Side-chain swaps in a nanobody modelled against ResA

The target is the thiol-disulfide oxidoreductase ResA from Planctomycetes bacterium Poly30.

Target sequence: MLPAAGRTVLVDTRGKSHDINATLASGKQVAFVFWQPWCTSCKAEAPVASQAATRFSSELEVIGVVSGPEGSVDEDAMKEALFSWGMTYPSIRDTSMELTNGLGIEGAPTIVIVNPDGSIAYNAHVAPEEWGHRTTQ

Starting nanobody, numbered sequentially rather than by an antibody scheme: EVQLVESGGGLVQPGGSLRLSCTASGMINSNTYMGWYRQAPGNQRELAATISYGGSPHYADSVKGRFTISRDKNTVYLQMNSLKPEDTAVYYCHLFQKGYDGWFRQYWGQGTQVTVSS

Modelled complex:
Amino acid sequence: MLPAAGRTVLVDTRGKSHDINATLASGKQVAFVFWQPWCTSCKAEAPVASQAATRFSSELEVIGVVSGPEGSVDEDAMKEALFSWGMTYPSIRDTSMELTNGLGIEGAPTIVIVNPDGSIAYNAHVAPEEWGHRTTQ
Amino acid sequence: EVQLVESGGGLVQPGGSLRLSCTASGMINSNTYMGWYRQAPGNQRELAATISYGGSPHYADSVKGRFTISRDKNTVYLQMNSLKPEDTAVYYCHLFQKGYDGWFRQYWGQGTQVTVSS
């Protein structure tokens, strides 16, 4: 479940806002792809998530998440990863840890897919075999 | 594993000052980041201040100029000056520790109450 406080407008690393509740209300799933610039497995997963974001764009929104308090992530390394890993989806810098804690995340890679009703369709450390249109996991 | 012990909360008048401290037990290294989050009744826990392992601070806009975070090895301090009623909250010490290949651990203190009331 998303955090109970209802803060579901997330601002990505380029300053663009993403209204998660509006996306869910439209009937789409949201996939949160947790990653870190020091994570080699995350680099390998980025193209897979990007392909899913493109292929299932009518049914799914993909959003990357980099967890950690301000200063804990090397900004140059993060910028390099955003540029070179082939991520076609936006990423959130979760310095407040609100999203990370609300989803119970303890590391990367972690992919959490949220159904339109707010239930968790998927939560694992690798990409699902099948993306989109899941009701529960 | 890491345990966090906070102290220093209490009741003060508006304009007053308090100093919070938090000591981490266990393994602390250069991949360890500490800070303070706060939670007012009915609200989500929010960042107040963090400090990197190298000593670089970061503050929420609501506390800039009034709060100062500092670190001495395993102990982090939050000096809170010019306190306002809206600073009333439970303050939680937070430790974030980077691990291998994208993993991390985080730890939270028990929380200490700060009440600012006239």
């Amino acid at each position: 479940m998303l955090p109970a406080a209802g803060r579901t407008v997330l601002v990505d690393t380029r300053g663009k806002s993403h209204d998660i509740n509006a996306t869910l209300a439209s009937g789409k799933q949201v996939a949160f792809v947790f990653w870190q610039p020091w994570c080699t497995s995350c680099k390998a997963e980025a193209p897979v998530a990007s392909q899913a974001a493109t292929r299932f764009s009518s049914e799914l929104e993909v959003i990357g998440v980099v967890s950690g308090p301000e200063g804990s992530v090397d900004e140059d390394a993060m910028k390099e990863a955003l540029f070179s890993w082939g991520m076609t989806y936006p990423s959130i810098r979760d310095t407040s840890m609100e999203l990370t804690n609300g989803l119970g995340i303890e590391g990367a890679p972690t992919i959490v897919i949220v159904n339109p009703d707010g239930s968790i369709a998927y939560n694992a450390h690798v990409a699902p075999e099948e993306w989109g249109h899941r009701t529960t996991q | 594993e890491v345990q966090l012990v906070e102290s220093g909360g209490g009741l003060v008048q508006p304009g007053g000052s308090l100093r919070l401290s938090c000591t981490a037990s266990g393994m602390i290294n250069s991949n360890t980041y500490m800070g303070w989050y706060r939670q007012a009744p009915g609200n989500q826990r929010e960042l107040a201040a963090t400090i990197s392992y190298g000593g670089s601070p970061h503050y929420a806009d609501s506390v800039k100029g009034r709060f100062t975070i500092s670190r001495d090895k395993n102990t982090v301090y939050l000096q809170m000056n010019s306190l306002k009623p809206e600073d009333t909250a439970v303050y939680y010490c937070h430790l974030f520790q980077k691990g291998y290949d994208g993993w991390f651990r985080q730890y939270w203190g028990q929380g200490t109450q700060v009440t600012v009331s006239s």

All structures and binding outcomes here are predictions, with no measured affinities behind them.

The first design swaps Lys98 to His and Phe104 to Val, both in the binder's CDR3, and predicted affinity decreases sharply. In the starting binder, Lys98 lies against target Trp38 and hydrogen-bonds to the backbone of Ser72. Phe104 rests on target Ser67, Met97, Thr100 and the stretch from Ile105 to Gly107, and forms a main-chain hydrogen bond with Glu106. The variant cannot be placed reliably on the target. Lost reach at 98 or lost bulk at 104 could be responsible, and the starting binder remains the incumbent.

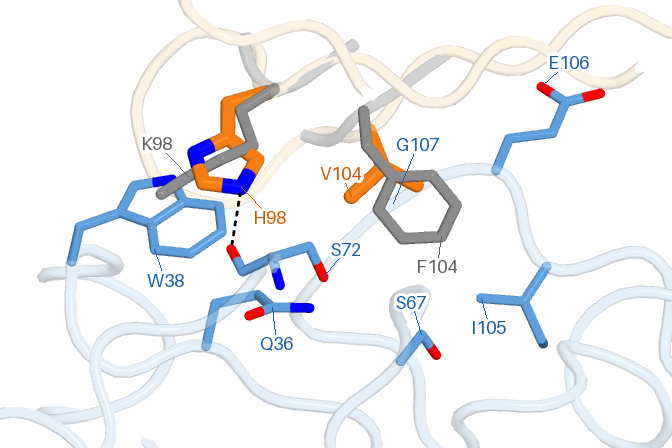
Binder Phe104 to Val and Lys98 to His near target Trp38, Ser72 and Glu106, with old side chains gray, new ones orange and target residues blue. Here and below, any dashes link polar atoms that lie close in one sampled model; only those that persist from model to model count as bonds in the text.

Swapping Phe96 to Gly and Tyr100 to Arg, also in CDR3, is predicted to weaken binding greatly. Binder Phe96 covers target Gly68, Pro69, Ser72 and Met97, whereas binder Tyr100 only grazes target Trp38. Again no dependable pose emerges. Removing the well-packed ring at 96 is the likelier cause, although the swaps are not tested separately.

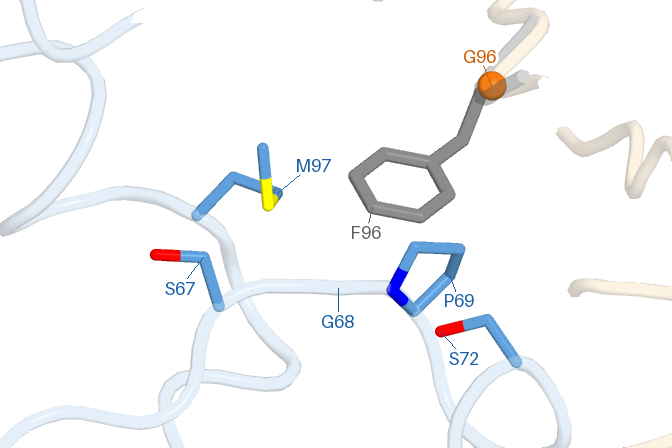
Phe96 to Gly, laid onto the earlier pose, near target Gly68, Pro69 and Met97.

A design with Tyr33 to Asn in CDR1 scores about level with the incumbent. The tyrosine lies against target Gly71 and Ser72, and the smaller asparagine reaches only Ser72. The tyrosine's contact with Gly71 therefore seems to contribute little. The swap is not kept.

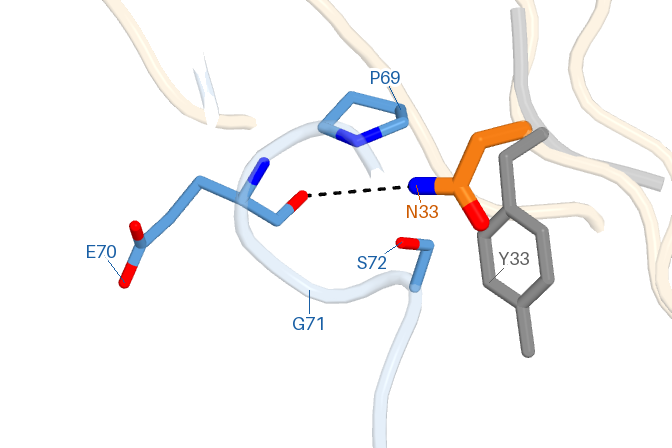
Tyr33 to Asn beside target Gly71 and Ser72.

With Tyr33 to Arg and Phe104 to Leu, predicted affinity decreases. Binder Arg33 meets target Pro69, Glu70 and Ser72 and hydrogen-bonds to the Glu70 backbone. Leu104 keeps the main-chain bond and packing with target Glu106 but gives up the rest of the phenylalanine's surface. Binder Lys98 also loses its bond to target Ser72, and binder Trp103 leaves target His125. The reduced packing at 104 plausibly outweighs the arginine's gains, and the incumbent stays.

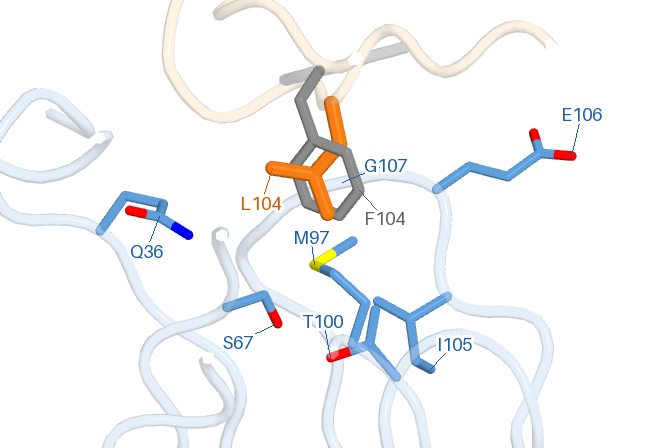
Phe104 to Leu near target Ser67, Met97 and Glu106.

Tyr33 to Phe, together with Pro57 to Ala in CDR2, is predicted to strengthen binding. Phe33 retains target Gly71 and Ser72 and adds Pro69, whose nonpolar ring suits an aromatic partner. Binder Gln106 also comes to rest on target Met97. Position 57 has no lasting contact before or after, so Phe33 is the more direct explanation, but removing a proline could also matter by relaxing the backbone. Both swaps enter the new incumbent.

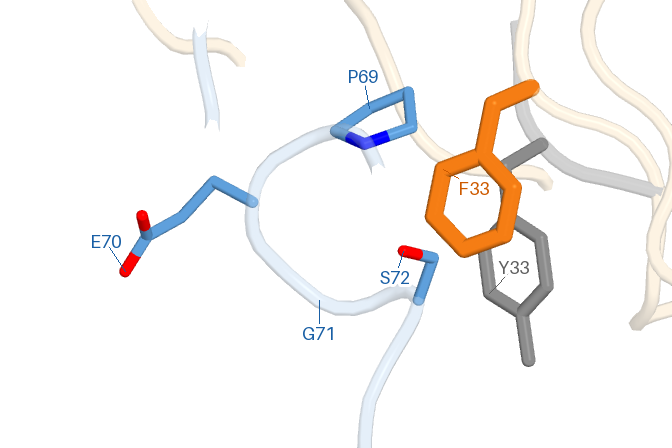
Tyr33 to Phe beside target Pro69, Gly71 and Ser72.

The design carrying Thr50 to Val in CDR2 and Tyr100 to Ser scores below this incumbent. Val50 keeps the threonine's contact with target Pro69 and adds Glu70, while Ser100 loses the faint touch on target Trp38. Binder Asp101 gains a hydrogen bond to target Ser41, but the backbone of framework Leu47 loses one to target Glu98. These mixed changes point to no clear cause, and neither swap is kept.

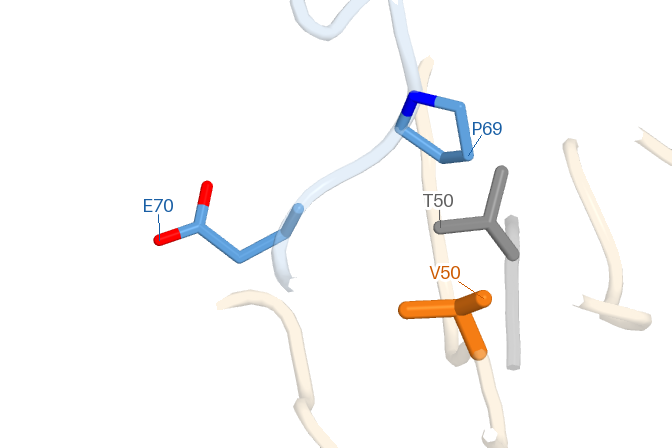
Thr50 to Val beside target Pro69 and Glu70.

Phe104 to Tyr leaves predicted affinity essentially unchanged. The ring still lies on target Ser67, Met97, Glu106 and Gly107. It gains a hydrogen bond to the backbone of target Ile105, but loses packing on Thr100 and Ile105 and the main-chain bond with Glu106. The trade appears even, and the incumbent retains Phe104.

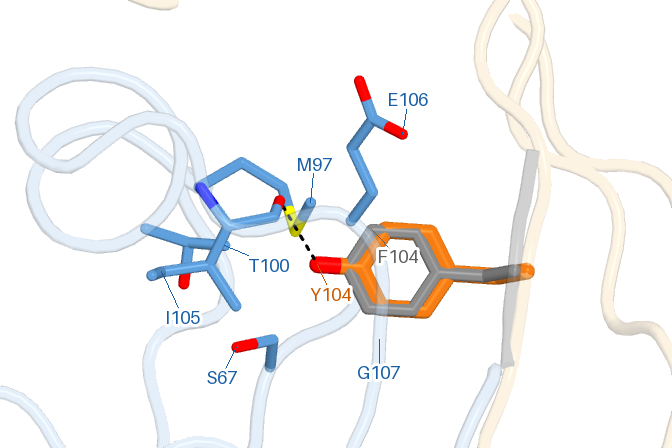
Phe104 to Tyr near target Met97, Ile105 and Glu106.

When Gly102 to Pro is combined with Gln106 to Arg, both in CDR3, predicted affinity decreases steeply. Gly102 forms a main-chain hydrogen bond with target Ala108, whereas proline, which has no amide hydrogen and restricts the backbone, makes no stable contact. Arg106 keeps the glutamine's bond to target Asn101 and trades packing on Met97 for contacts with Ile105 and Glu106. Meanwhile binder Lys98 leaves target Trp38, binder Asp101 loses the backbone of target Thr40, and binder Phe104 leaves target Ser67. This pattern suggests a distorted CDR3, which new framework contacts do not offset. The pair is dropped.

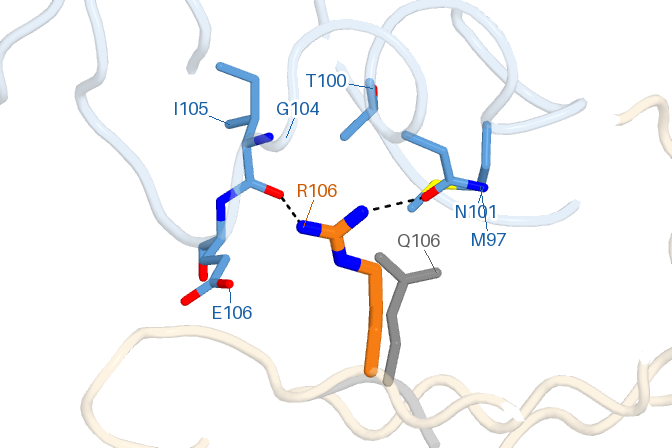
Gln106 to Arg near target Asn101, Ile105 and Glu106.

A design with Phe33 to Ser and Gly102 to Ser scores far below the incumbent. Ser33 touches only target Pro69, giving up Gly71 and Ser72. Ser102 still hydrogen-bonds to the backbone of target Ala108 and now meets Cys39, but binder Lys98 loses target Ser72 and binder Asp101 loses the target Thr40 backbone. A side chain at 102 may displace the loop, although the lost ring at 33 could equally contribute.

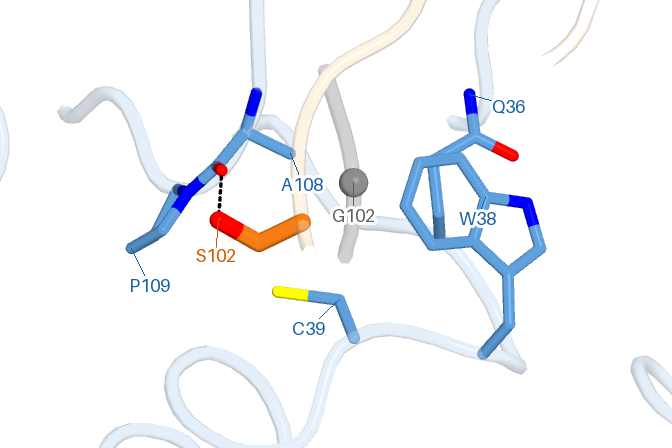
Gly102 to Ser near target Cys39 and Ala108.

Asp101 to Thr, in CDR3, is predicted to leave binding about the same. The aspartate hydrogen-bonds to both the side chain and the backbone of target Thr40, while threonine merely brushes Trp38. Framework Gln44 gains a bond to the backbone of target Ala4. Either that compensates, or the Thr40 bonds yield little net benefit, as is common for polar groups that can bond to water instead. Asp101 stays.

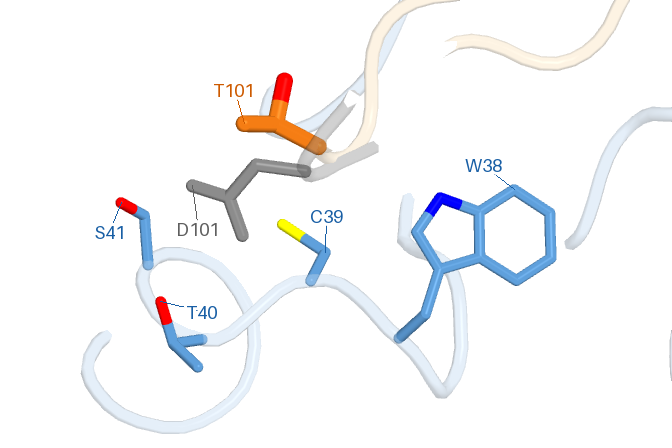
Asp101 to Thr near target Trp38 and Thr40.

With Phe96 to Ile and Phe104 to Trp, predicted affinity increases. Ile96 keeps only target Pro69, releasing Gly68 and Met97. Trp104 retains target Ser67, Met97 and Gly107 and extends to Gln36, Trp38 and Ala108, and its main-chain bond moves from Glu106 to Ala108. Binder Trp103 gains target Ala108 and Pro109, while framework Tyr37 and Leu47 lose their contacts around target Ser96 and Glu98. The larger indole probably drives the gain by covering more of the surface, though it is not isolated here. This design becomes the incumbent.

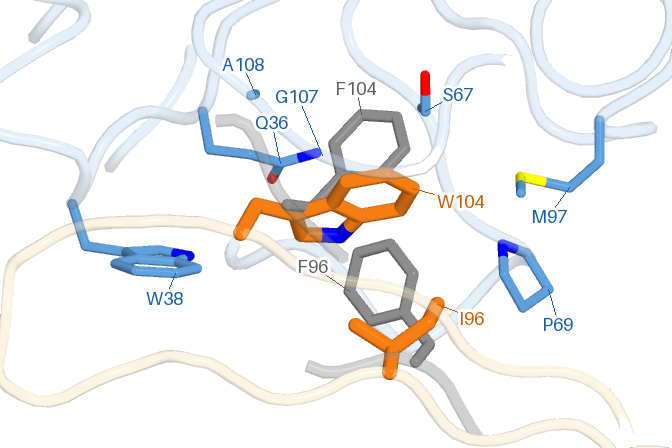
Phe104 to Trp and Phe96 to Ile, with the old binder laid onto the new pose, near target Trp38, Pro69 and Met97.

The CDR3 swaps Gly99 to Ser and Gly102 to Arg are predicted to weaken binding substantially. In the incumbent, both glycines only skim the target around Trp38. Ser99 makes no lasting contact, and Arg102 just brushes target Trp38, Cys39 and Ser41. Binder Trp104 loses its main-chain bond with target Ala108, and binder Gln106 loses its bond to the target Ile105 backbone. One or both glycines may thus matter for the loop shape they permit, and both are retained.

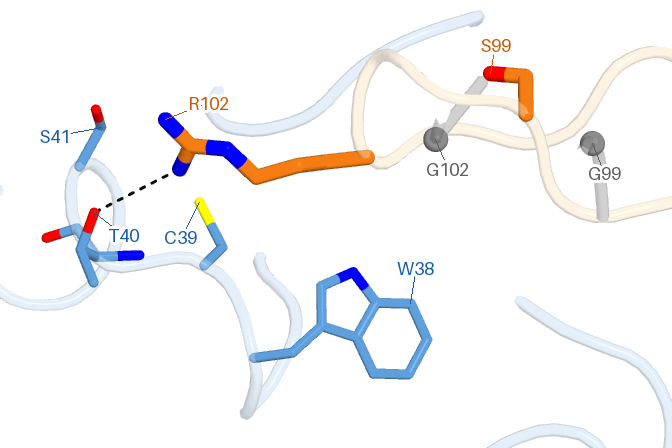
Gly102 to Arg and Gly99 to Ser, with the old binder laid onto the new pose, near target Trp38, Cys39 and Ser41.

Ile96 to Tyr, made alone, scores above the incumbent. Where isoleucine touches only target Pro69, tyrosine also covers Gly68 and Met97, suggesting that a flat ring fits this patch better than a branched chain. Framework Tyr37 regains its bond to the target Ser96 backbone, and Gln44 bonds to the target Ala5 backbone. These gains evidently outweigh some lost packing by binder Trp103 and Trp104 and the approach of binder Glu46 to the like-charged target Glu98. The new incumbent carries Tyr96 alongside Trp104.

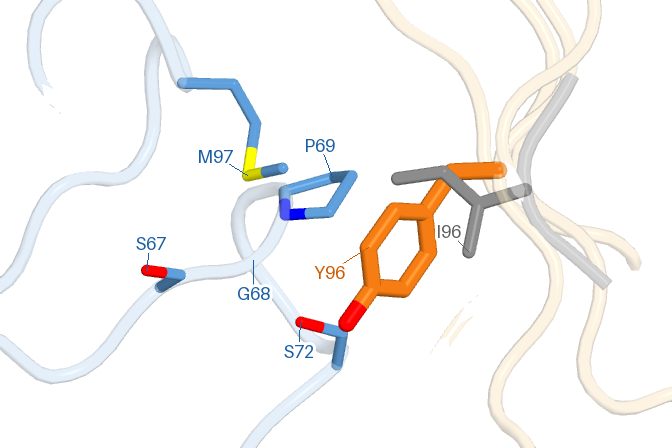
Ile96 to Tyr, with the old binder laid onto the new pose, near target Gly68, Pro69 and Met97.

Pairing Tyr96 to Ile with Asp101 to Glu decreases predicted affinity sharply. Ile96 holds target Pro69 and Met97 but loses Gly68. Glu101 bonds to the backbone of target Thr40 and to Ser41, giving up the Thr40 side chain. Undoing the previous swap should explain part of the drop, and its greater size suggests that the longer acid adds a cost. The incumbent is unchanged.

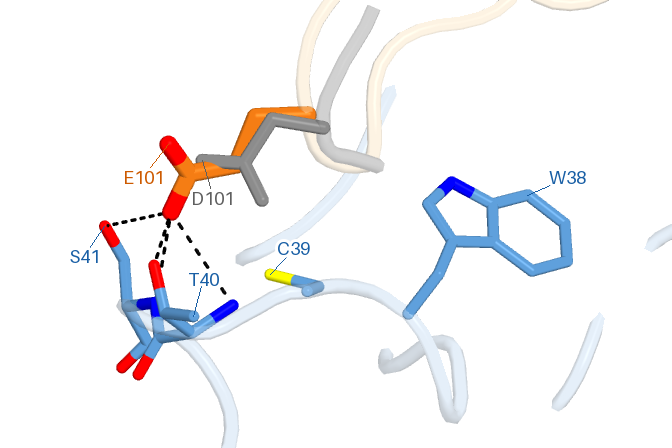
Asp101 to Glu near target Thr40 and Ser41.

The single swap Phe33 to Leu is predicted to weaken binding greatly. Leucine meets the same target residues as phenylalanine, namely Pro69, Gly71 and Ser72. Binder Leu47 loses its backbone bond to target Glu98, while CDR3 gains some packing. The contacts do not account for so large a drop, particularly since asparagine is tolerated in place of the original tyrosine. Phe33 is retained.

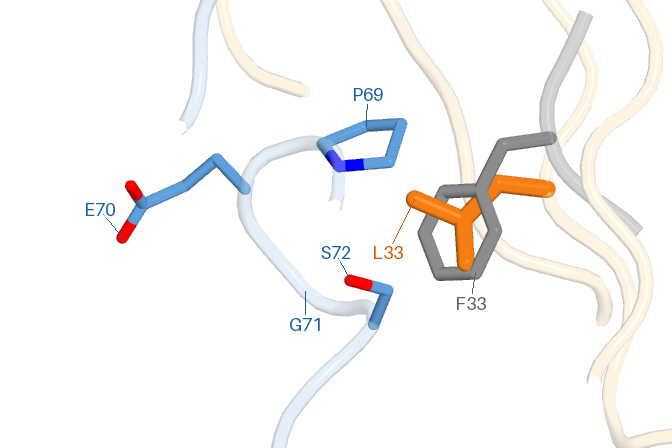
Phe33 to Leu beside target Pro69, Gly71 and Ser72.

With Trp103 to Asp in CDR3, the design scores about the same as the incumbent. The tryptophan lies on target Glu106, Gly107 and His125, whereas aspartate only grazes Gly107 and Ala108. Despite its size, this indole seems to contribute little. The swap offers no advantage and is not adopted.

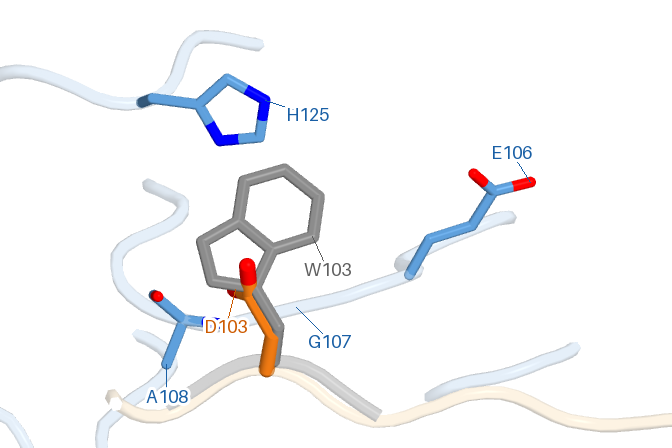
Trp103 to Asp near target Glu106, Gly107 and His125.

Phe33 to Met with Asp101 to Glu scores far below the incumbent. Met33 keeps target Gly71 and Ser72 but loses Pro69, and Glu101 reproduces the aspartate's bonds to target Thr40. Framework Gln44 loses its bond to target Ala5, although binder Glu46 moves clear of target Glu98. Both swaps resemble ones in earlier large losses, so the cost cannot be assigned to either, and neither is kept.

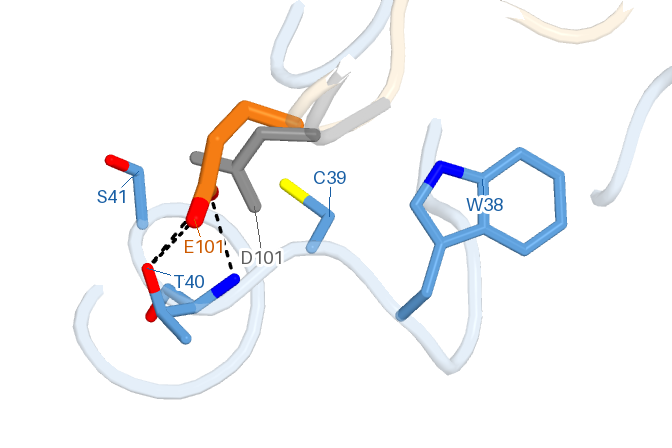
Asp101 to Glu beside target Cys39, Thr40 and Ser41.

For Trp104 to Tyr, predicted affinity decreases. In the incumbent, the indole spans target Ser67, Met97, Thr100, Ile105, Glu106 and Gly107. Tyrosine hydrogen-bonds to the Ile105 backbone but packs only against Met97, Glu106 and Gly107. This isolated swap suggests that broad coverage is worth more here than the added polar bond, and Trp104 stays.

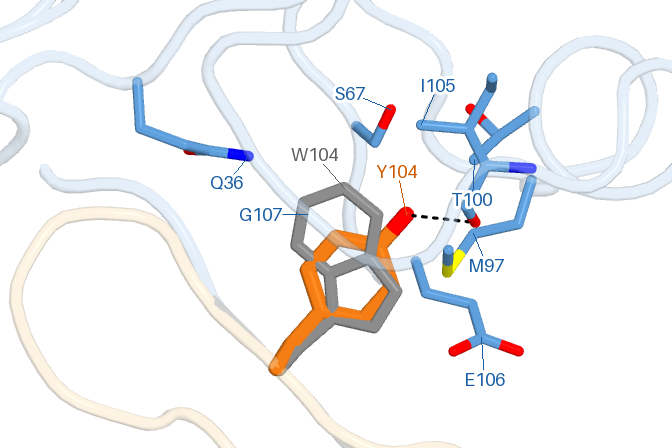
Trp104 to Tyr near target Ser67, Met97, Thr100 and Ile105.

The best design overall carries Tyr33 to Phe, Pro57 to Ala, Phe96 to Tyr and Phe104 to Trp. It scores far above the starting nanobody, and its interface is modelled with confidence.

Final sequence: EVQLVESGGGLVQPGGSLRLSCTASGMINSNTFMGWYRQAPGNQRELAATISYGGSAHYADSVKGRFTISRDKNTVYLQMNSLKPEDTAVYYCHLYQKGYDGWWRQYWGQGTQVTVSS

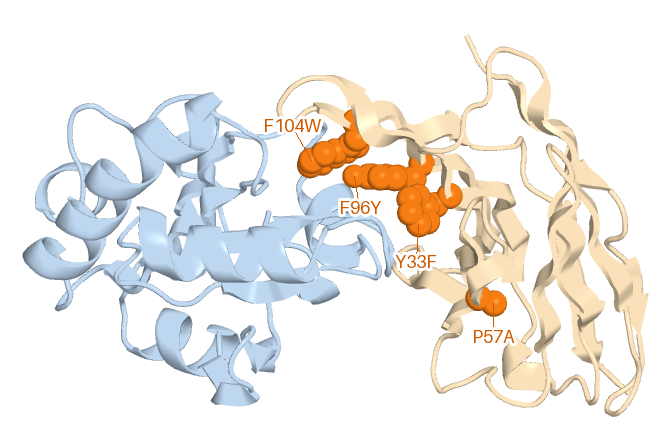
The final complex, with the target pale blue, the binder pale orange and the side chains that differ from the start as orange spheres.

Against this target, the predictions favor aromatic side chains at binder positions 104, 96 and 33. Position 104 does best with tryptophan, spread over target Ser67, Met97, Thr100 and Ile105 to Gly107. Position 96 prefers tyrosine to isoleucine against target Gly68, Pro69 and Met97. Position 33 does best with phenylalanine on target Pro69, Gly71 and Ser72, and leucine is a poor substitute. Binder Lys98, Gln106 and framework residues 37, 44 and 47 supply supporting hydrogen bonds, though their separate value is untested. Trp103 and Asp101 can give way to aspartate and threonine, respectively, at little predicted cost.

The predictions argue against small or aliphatic residues at 104, glycine at 96, glutamate at 101 and any of the tested replacements for Gly102, with the caution that each of these appears only alongside another swap. Overall, they favor broad ring packing and an undisturbed CDR3 backbone over additional hydrogen bonds.